# Shaping an antibody against the chaperone HtpG

Target, chaperone protein HtpG from Pseudomonadota (possibly a single domain): MKGQETRGFQSEVKQLLHLMIHSLYSNKEIFLRELISNASDAADKLRFRALSNPDLYEGDGELRVRVSFDKDKRTLTIADNGVGMNRDEVIDHLGTIAKSGTKSFLESMGSDQAKDSQLIGQFGVGFYSAFIVADKVTVRTRAAGDKPENGVFWESAGEGEYTVADITKNDRGTEINLTPA

Starting antibody Fv: VH: QVQLQESGPGLVKPSETLSLTCTVSGGSIKNKGNSWGWIRQPPGKGLEWIGSISPFGYTNYNPSLKSRVTISVDTSKNQFSLKMNSMTAADTAVYYCARRSKLPDPNNPNKDYYALAYWGQGTLVTVSS VL: QSALTQPPSVSGAPGQRVAISCTGSSANFGPGNYIHWYQQLPRTAPKLLIYGNSNRPSGVPDRFSGSQSGTSASLVITGLQPEDEADYFCQSAKFFPPNEVFGTGTKVTVL

Backbone model:
């Protein structure tokens, strides 16, 4: 790994993580729906961009989302071959809060537990629901059309900080690994 | 069983900083679904919540104490800590650490509550010249 | 932030029923707030007695019951016993953002 650094989460991300973990409604399956939805959106983004730049498919136009479980490592993986992310996008999307949606989400919290858990999808903050089931979340991603050497590693154990680094990732797209408790 | 134990000085001089540590045993401080709190009780008086910290470093403080309180967690030592600046005689109290635990609603299996289910034994802190 | 109001003391003979009120503002009793009760025996740490307005943790006798309505909560002890002599505190706990407010405390005396 190259250019490894550790960063603190912004205050709003810490609030969001607290809410995801301390949800009064413990429907643990919601994380899978949210992560699959994000992977599907990443595939849709690539399809749209490829209308004007087919080379973004990199010779593999068969878009897919894969969910797998490694019984020996006890890890769950959600992977896509969609648009992926570069390092700046990873830091912006996984270390900070999307400006308007997340603020509105946080302003809506605390009035009704069932309503609060349903708001996750509405405001597009579903990635953080992974911490409902996982002690550690690892992301490996590489943006479509970028060099394999510009892959990005992101990891957090949910202790107020995350690690980001450059990696080589031959395939475009995003892989999320969940290490359960 | 989860156990909490306060440690730190029993005597603090006026204007100095109180530093207390709570050591957690029989469970991990990283356990999602819990948060960790400090509560104090002046001799012969009621309970006052000082603040709490979640496993992700999200802190909340009593507004009346917020300007001089810091709560932190050290996951490598399975501990969380309280620092309180500018101590005065009015801060003389028994200081408790506690775990804010996730507790199920017996009538709705998908609903949980969060209450201070585990407490340390408390440590008396006296502020005196 | 102001403590929740409780009577300073209540008393009863063994076998009697006593009730402890806990009152506050809409900020302490509105949606997303829950009332917990703690028992504190002399020279000991508080112990969770009632959570989520009315639920008993394992090991708490069914003679203890809690309720909440409007801006008021109540702890009721039926069949009062000598070991119930203690201080009792209500607590308003806000789900988000977390904020916890204790009541002023009530001393229960068994006559």
């Amino acid at each position: 790994m190259k250019g490894q650094e550790t960063r603190g989460f912004q205050s709003e991300v810490k609030q969001l993580l607290h809410l995801m973990i301390h949800s009064l409604y413990s429907n643990k399956e919601i994380f899978l729906r949210e992560l699959i939805s994000n992977a599907s959106d990443a595939a849709d983004k690539l399809r749209f961009r490829a209308l004007s730049n087919p080379d973004l498919y990199e010779g593999d136009g068969e878009l897919r989302v894969r969910v797998s479980f490694d019984k020996d490592k006890r890890t769950l993986t959600i992977a896509d071959n969609g648009v992926g992310m570069n390092r700046d996008e990873v830091i912006d999307h996984l270390g900070t809060i999307a400006k308007s949606g997340t603020k509105s989400f946080l302003e809506s919290m605390g009035s009704d537990q069932a309503k609060d858990s349903q708001l996750i999808g509405q405001f597009g903050v579903g990635f953080y629901s992974a911490f409902i089931v996982a002690d550690k979340v690892t992301v490996r991603t590489r943006a479509a059309g970028d060099k394999p050497e510009n892959g990005v590693f992101w990891e957090s154990a949910g202790e107020g900080e995350y690690t980001v680094a450059d990696i080589t990732k031959n395939d475009r797209g995003t892989e999320i690994n969940l290490t359960p408790a | 069983q989860v156990q909490l134990q306060e440690s730190g000085p029993g005597l603090v001089k006026p204007s100095e900083t109180l530093s207390l540590t709570c050591t957690v045993s029989g469970g991990s401080i990283k356990n999602k679904g819990n948060s960790w709190g400090w509560i104090r009780q002046p001799p012969g008086k009621g309970l006052e919540w000082i603040g709490s910290i979640s496993p992700f470093g999200y802190t909340n403080y009593n507004p009346s104490l917020k300007s001089r309180v810091t709560i932190s967690v050290d996951t490598s030592k399975n501990q969380f800590s309280l620092k309180m600046n500018s101590m005065t005689a009015a801060d003389t109290a028994v200081y408790y650490c506690a775990r804010r635990s996730k507790l199920p609603d017996p009538n709705n299996p998908n609903k949980d509550y969060y209450a201070l289910a585990y407490w340390g034994q408390g440590t008396l802190v006296t502020v005196s010249s | 932030q102001s403590a929740l109001t409780q009577p300073p003391s209540v008393s009863g003979a063994p076998g009697q029923r006593v009730a402890i009120s806990c009152t506050g503002s809409s900020a302490n009793f509105g949606p997303g707030n829950y009332i917990h009760w703690y028992q504190q025996l002399p020279r000991t740490a508080p112990k969770l007695l009632i959570y989520g307005n009315s639920n008993r943790p394992s090991g708490v006798p069914d003679r203890f019951s809690g309720s909440q309505s409007g801006t008021s909560a109540s702890l009721v002890i039926t069949g009062l016993q000598p070991e119930d002599e203690a201080d009792y505190f209500c607590q308003s706990a806000k789900f988000f953002p977390p904020n916890e407010v204790f009541g002023t405390g009530t001393k229960v005396t068994v006559l």

The site centres on a target helix carrying Q15, L17, H18, L19, I21 and H22, with loops around S26 and G158 nearby. At the start, VH K32, F56, Y58 and Y114 rest against the helix, along with VL F95, F96 and P98. VH K102 and D112 hydrogen-bond to target S26.

Antibody residues are marked VH or VL and numbered sequentially along each chain; the others belong to HtpG. All structures and outcomes here come from computational prediction, and none is measured. Each round mutates the best design so far, called the reference.

## Round 1: VH D112Q and Y114R

Do VH D112Q and Y114R strengthen the antibody's hold on HtpG? No, predicted binding gets weaker.

In the reference, the aspartate hydrogen-bonds to S26, while the tyrosine lies against H22 and bonds to its backbone. The variant cannot be placed reliably, so losing these contacts is only a possible cause.

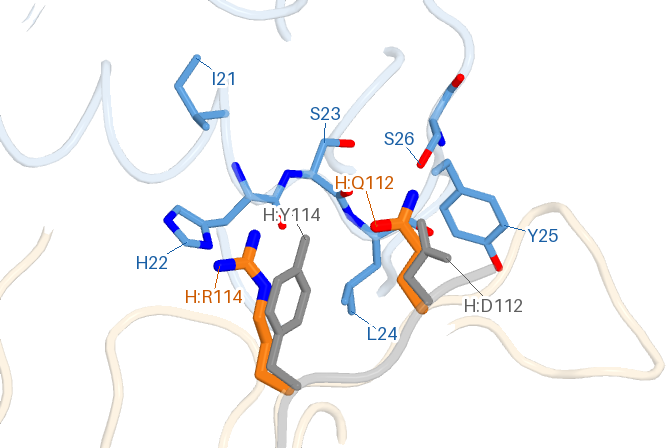
VH D112Q and Y114R overlaid on the reference pose near H22 and S26, with old side chains gray, new ones orange and target residues blue. Throughout, dashed lines are the polar contacts of just the one model drawn; the text counts only contacts that most of the models share.

## Round 2: VH Y58S and Y114G

Do VH Y58S and Y114G leave affinity intact? No, predicted affinity drops.

VH Y58 covers Q15 and H18, and VH Y114 covers H22. Serine and glycine are probably too small to replace that surface, though the variant's position is too uncertain to tell.

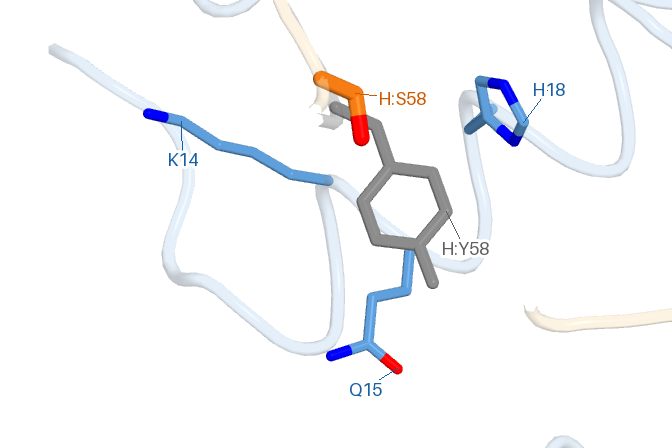
VH Y58S beside target K14, Q15 and H18.

## Round 3: VH K30R and D112R

Should we expect VH K30R and D112R to preserve binding or change it? Change it, much for the better in the prediction. Both mutations enter the reference.

In CDR-H1, VH K30 only grazes E159, whereas arginine, with its longer reach, forms a salt bridge. In CDR-H3, VH R112 trades the aspartate's bond to S26 for a backbone-to-backbone hydrogen bond with L24. Elsewhere, VH K32 leaves I21 for a backbone hydrogen bond with H22, and VL F95 meets S23. The salt bridge is an appealing explanation, but neither mutation is tested alone.

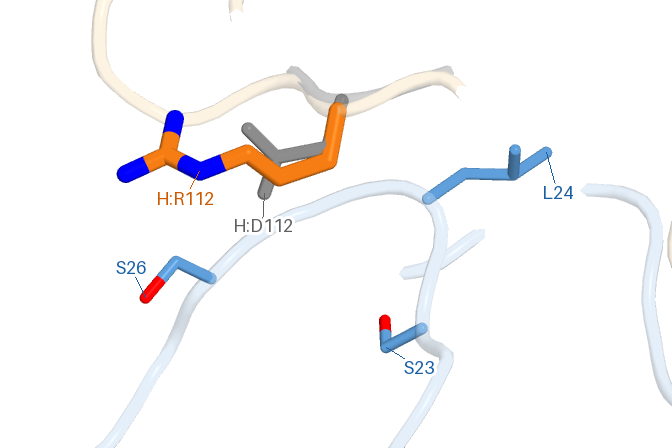
VH D112R near target S23, L24 and S26.

## Round 4: VH Y58L and Y114L

What is the expected outcome of VH Y58L and Y114L? Probably greatly diminished binding.

VH Y58 now spans K14, Q15 and H18, and VH Y114 still sits on H22. No dependable pose emerges for the variant. Leucine is hydrophobic but lacks a flat ring and a polar tip, which may matter on this fairly polar surface.

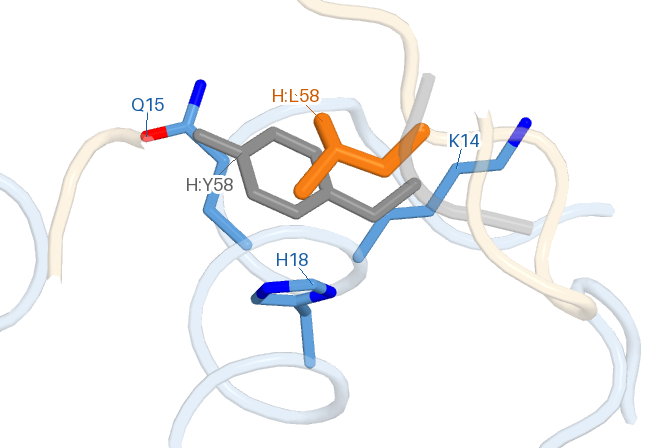
VH Y58L with target K14, Q15 and H18.

## Round 5: VH S54M and R112K

How should the variant with VH S54M and R112K rank? Far below the reference in predicted binding.

The serine, in CDR-H2, just brushes H18, and the arginine bonds to L24 through its backbone. Lysine could in principle keep that bond, so crowding by methionine is plausible, but there is no trustworthy pose to check.

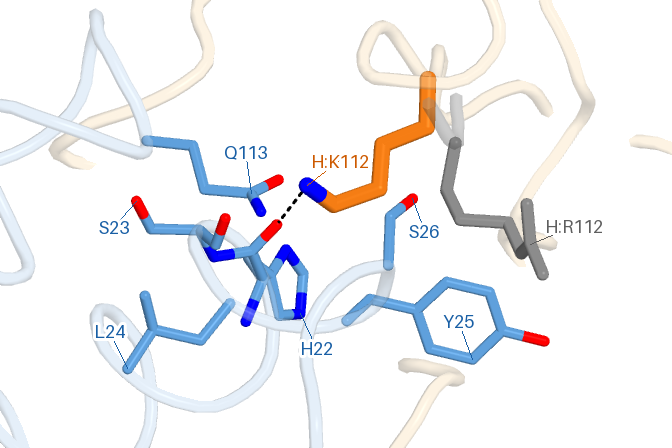
VH R112K near target L24, Y25 and Q113.

## Round 6: VL Y34L and F96T

Do VL Y34L and F96T tighten the antibody's grip? No, modelled binding gets much weaker.

VL Y34, in CDR-L1, touches L24. VL F96, in CDR-L3, nestles among Q15, H18, L19, M109 and G110. The new contacts are uncertain, but smaller side chains would likely leave some of this surface uncovered.

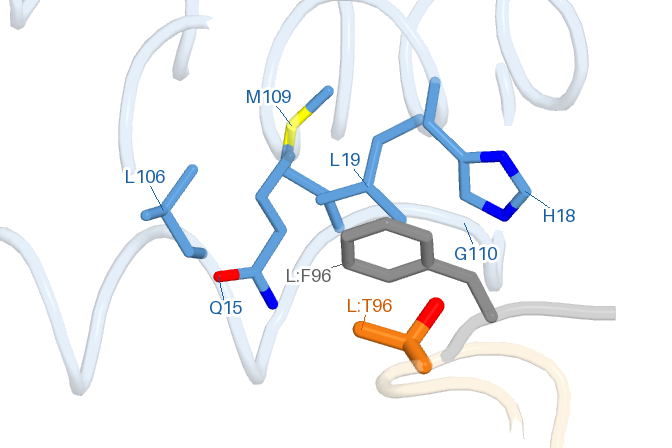
VL F96T among target Q15, H18, L19 and M109.

## Round 7: VH S54T and N110H, VL F96V

Does affinity survive VH S54T, VH N110H and VL F96V? No, computed affinity falls sharply.

Valine keeps only L19 from the phenylalanine's broad patch. VH H110 loses the asparagine's backbone hydrogen bond with S26, and VH T54 gives up the serine's faint touch on H18. VH K32 returns to I21. Together with round 6, this suggests that VL position 96 needs a large side chain.

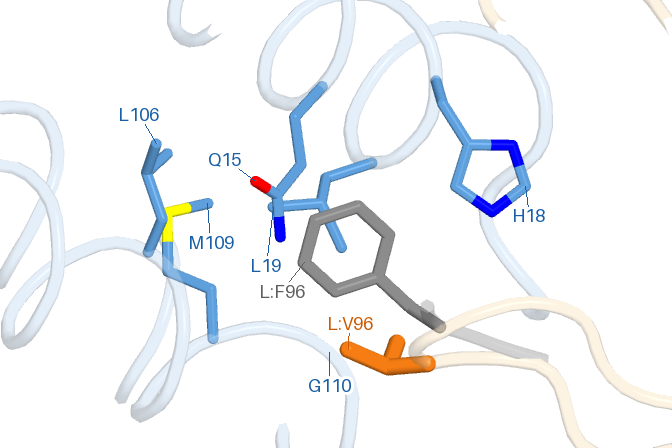
VL F96V among target Q15, H18, L19 and M109.

## Round 8: VH G57R and K102I

Should we expect VH G57R and K102I to leave binding as it is, or shift it? Shift it, with a predicted improvement. This variant becomes the reference.

In CDR-H2, a glycine that hardly reaches K14 becomes an arginine that lies along E159 and G160 and forms a salt bridge with E159. In CDR-H3, a lysine that no longer has a steady partner becomes an isoleucine against Y25. Both look well matched: positive charge beside an acid, hydrocarbon beside a ring. VH Y114 also gains a hydrogen bond to H22, while VH K32 loses its own and VL F95 leaves S23.

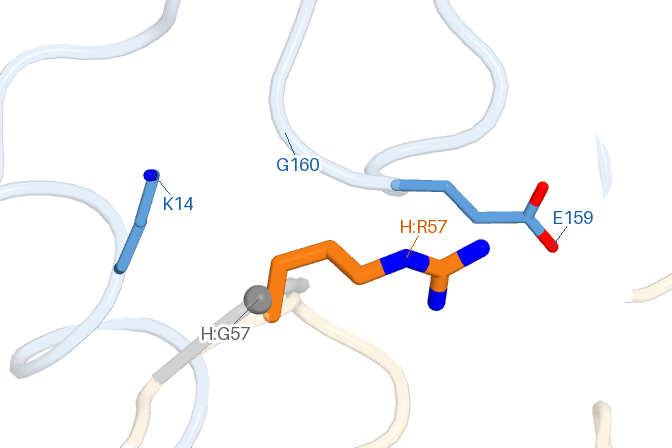
VH G57R with target K14, E159 and G160.

## Round 9: VH S35L, R57Y and Y58L

What outcome is expected from VH S35L, R57Y and Y58L? Probably much poorer binding.

VH Y57 still touches E159 but, being uncharged, cannot keep the salt bridge, and it loses G160. VH L58 retains Q15 and H18 but not K14, and VH Y114 loses its bond to H22. VH L35, like the serine before it, only skims H18, so the losses elsewhere seem the likelier cause.

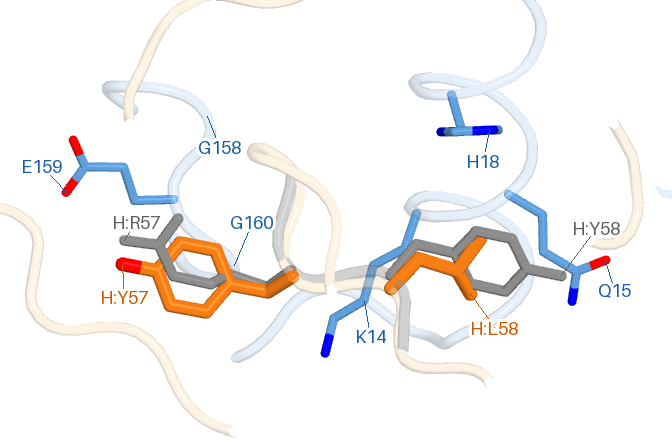
VH R57Y and Y58L near target K14, Q15, H18 and E159.

## Round 10: VH K32Y and I102M

Where does the variant with VH K32Y and I102M rank? Far below the reference, by prediction.

The lysine rests on I21 and the isoleucine on Y25. A bulky tyrosine may fit poorly, or flexible methionine may pack less snugly, but without a reliable pose the cause stays open.

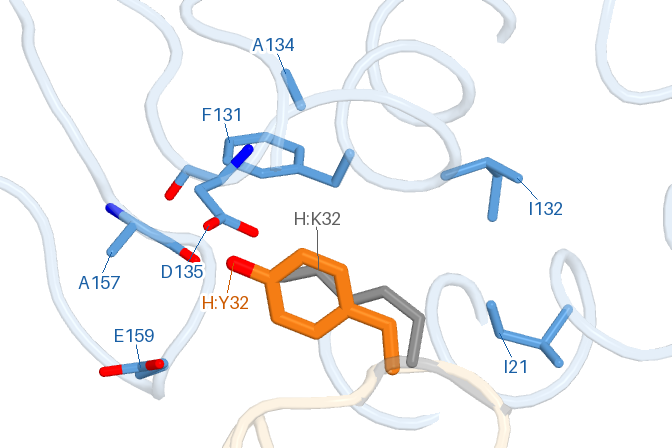
VH K32Y overlaid on the reference pose near target I21, F131 and I132.

## Round 11: VH Y113T and Y114D, VL F96Y

Do VH Y113T, VH Y114D and VL F96Y strengthen the hold on HtpG? Yes, predicted binding strengthens, and all three are carried forward.

VL Y96 keeps the ring's contacts with Q15 and L19, adds a hydrogen bond to Q15 and reaches L106 and E107. VH D114 gives up the tyrosine's packing but still hydrogen-bonds to H22, so a ring is not essential there. Aspartate may suit this histidine in a way that arginine, glycine and leucine do not. VH position 113 has no stable contact before or after.

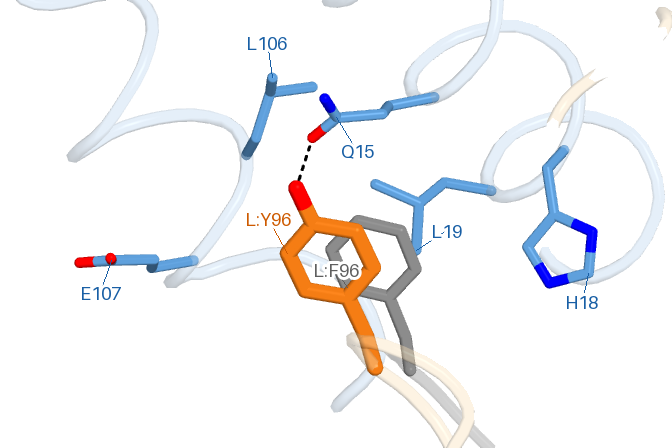
VL F96Y among target Q15, L19, L106 and E107.

## Round 12: VH G33V, F56T and D114N

Do VH G33V, F56T and D114N leave affinity intact? No, it is predicted to drop.

VH T56 keeps L17 and bonds to the backbone of K14, but loses the phenylalanine's contact with I21. VH N114 no longer bonds to H22. The VH R57 salt bridge also goes, as does some VL packing on Q15 and L19. New contacts, including VH V33 on Y25 and a hydrogen bond from VH R112 to Q113, apparently cannot compensate.

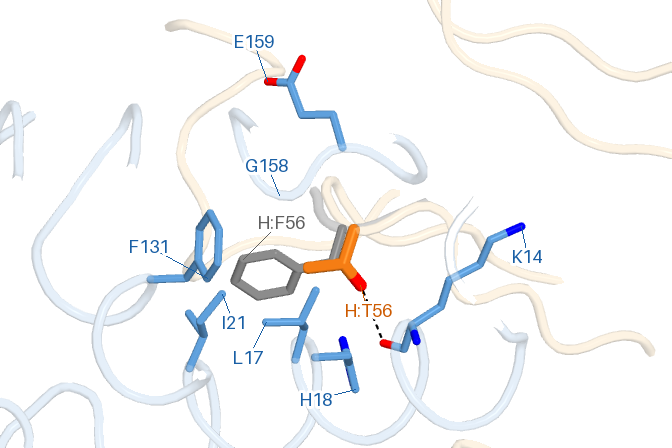
VH F56T beside target K14, L17 and I21.

## Round 13: VH F56L and D114T

Should we expect VH F56L and D114T to maintain binding or alter it? Alter it, much for the worse in the model.

Leucine keeps L17 and I21 and adds G158, but threonine loses the hydrogen bond to H22. VH R30 and R57 lose their salt bridges to E159, although VH N31 and Y58 gain hydrogen bonds. The cost may therefore lie partly away from the mutated positions.

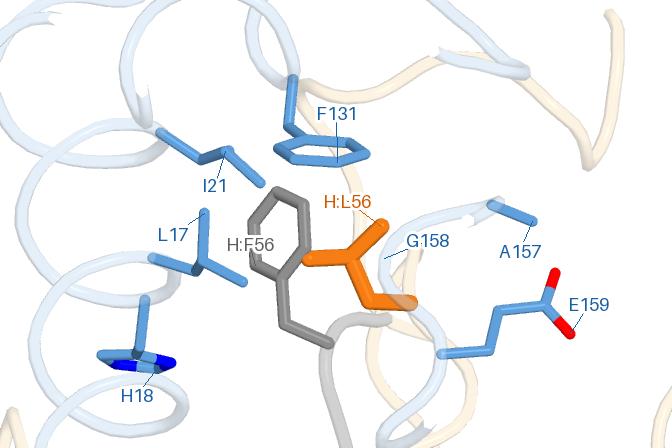
VH F56L near target L17, I21 and G158.

## Round 14: VH F56W and Y58E

What is the expected result of VH F56W and Y58E? Probably far weaker binding, so the reference stands.

The phenylalanine sits on L17 and I21, and the tyrosine on K14, Q15 and H18. Tryptophan may be too large, and glutamate replaces a ring with negative charge near the acidic E159 loop. Both ideas are tentative because the variant has no well-defined pose.

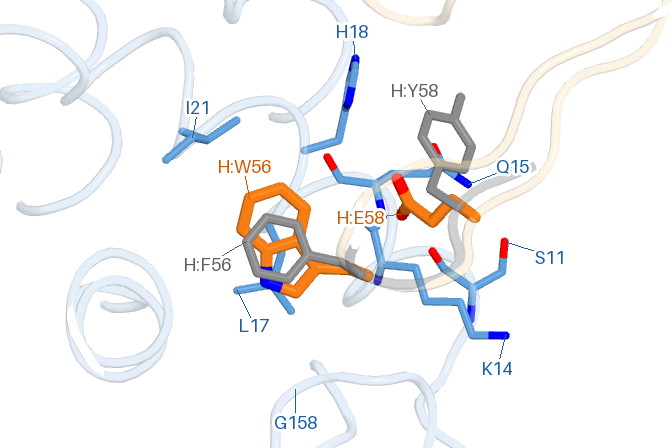
VH F56W and Y58E overlaid on the reference pose near target K14, L17, H18 and I21.

## What HtpG wants from a binder

The best design comes from round 11: VH: QVQLQESGPGLVKPSETLSLTCTVSGGSIRNKGNSWGWIRQPPGKGLEWIGSISPFRYTNYNPSLKSRVTISVDTSKNQFSLKMNSMTAADTAVYYCARRSILPDPNNPNKRTDALAYWGQGTLVTVSS VL: QSALTQPPSVSGAPGQRVAISCTGSSANFGPGNYIHWYQQLPRTAPKLLIYGNSNRPSGVPDRFSGSQSGTSASLVITGLQPEDEADYFCQSAKFYPPNEVFGTGTKVTVL

It carries VH K30R, G57R, K102I, D112R, Y113T and Y114D, plus VL F96Y. Its interface is confidently modelled, and its predicted binding is far better than the start's.

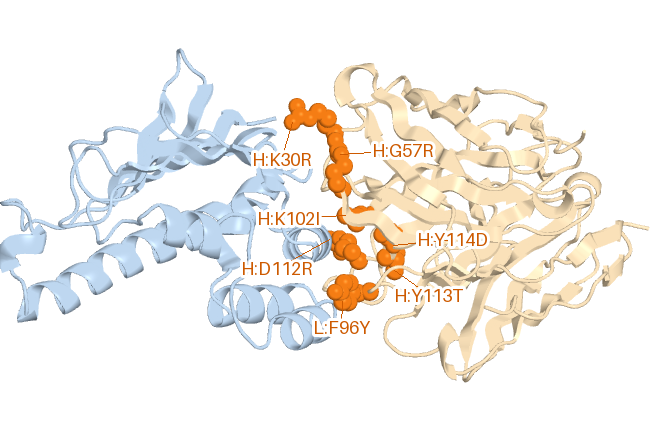
The final complex, with HtpG pale blue, the antibody pale orange and side chains that differ from the start as orange spheres.

Because mutations always come in groups here, each position's preference is an inference. Along the helix, the predictions favor aromatic side chains: VH F56 on L17 and I21, VH Y58 on K14, Q15 and H18, and VL Y96 reaching from Q15 and L19 to L106 and E107. VL F95 and P98 also line the helix but are never varied.

Around that core, they favor arginines at VH 30 and 57 for E159, a hydrophobic isoleucine at VH 102 for H22 and Y25, and a hydrogen-bonding partner for H22 at VH 114, here aspartate. VH R112 ends up against Y25, while VH N110 and K111 bond to the target's backbone at Q113 and S111.

The predictions disfavor shrinking VL 96, replacing VH F56 or Y58, swapping VH D114 for asparagine or threonine, and gaining new contacts at the expense of the E159 salt bridges.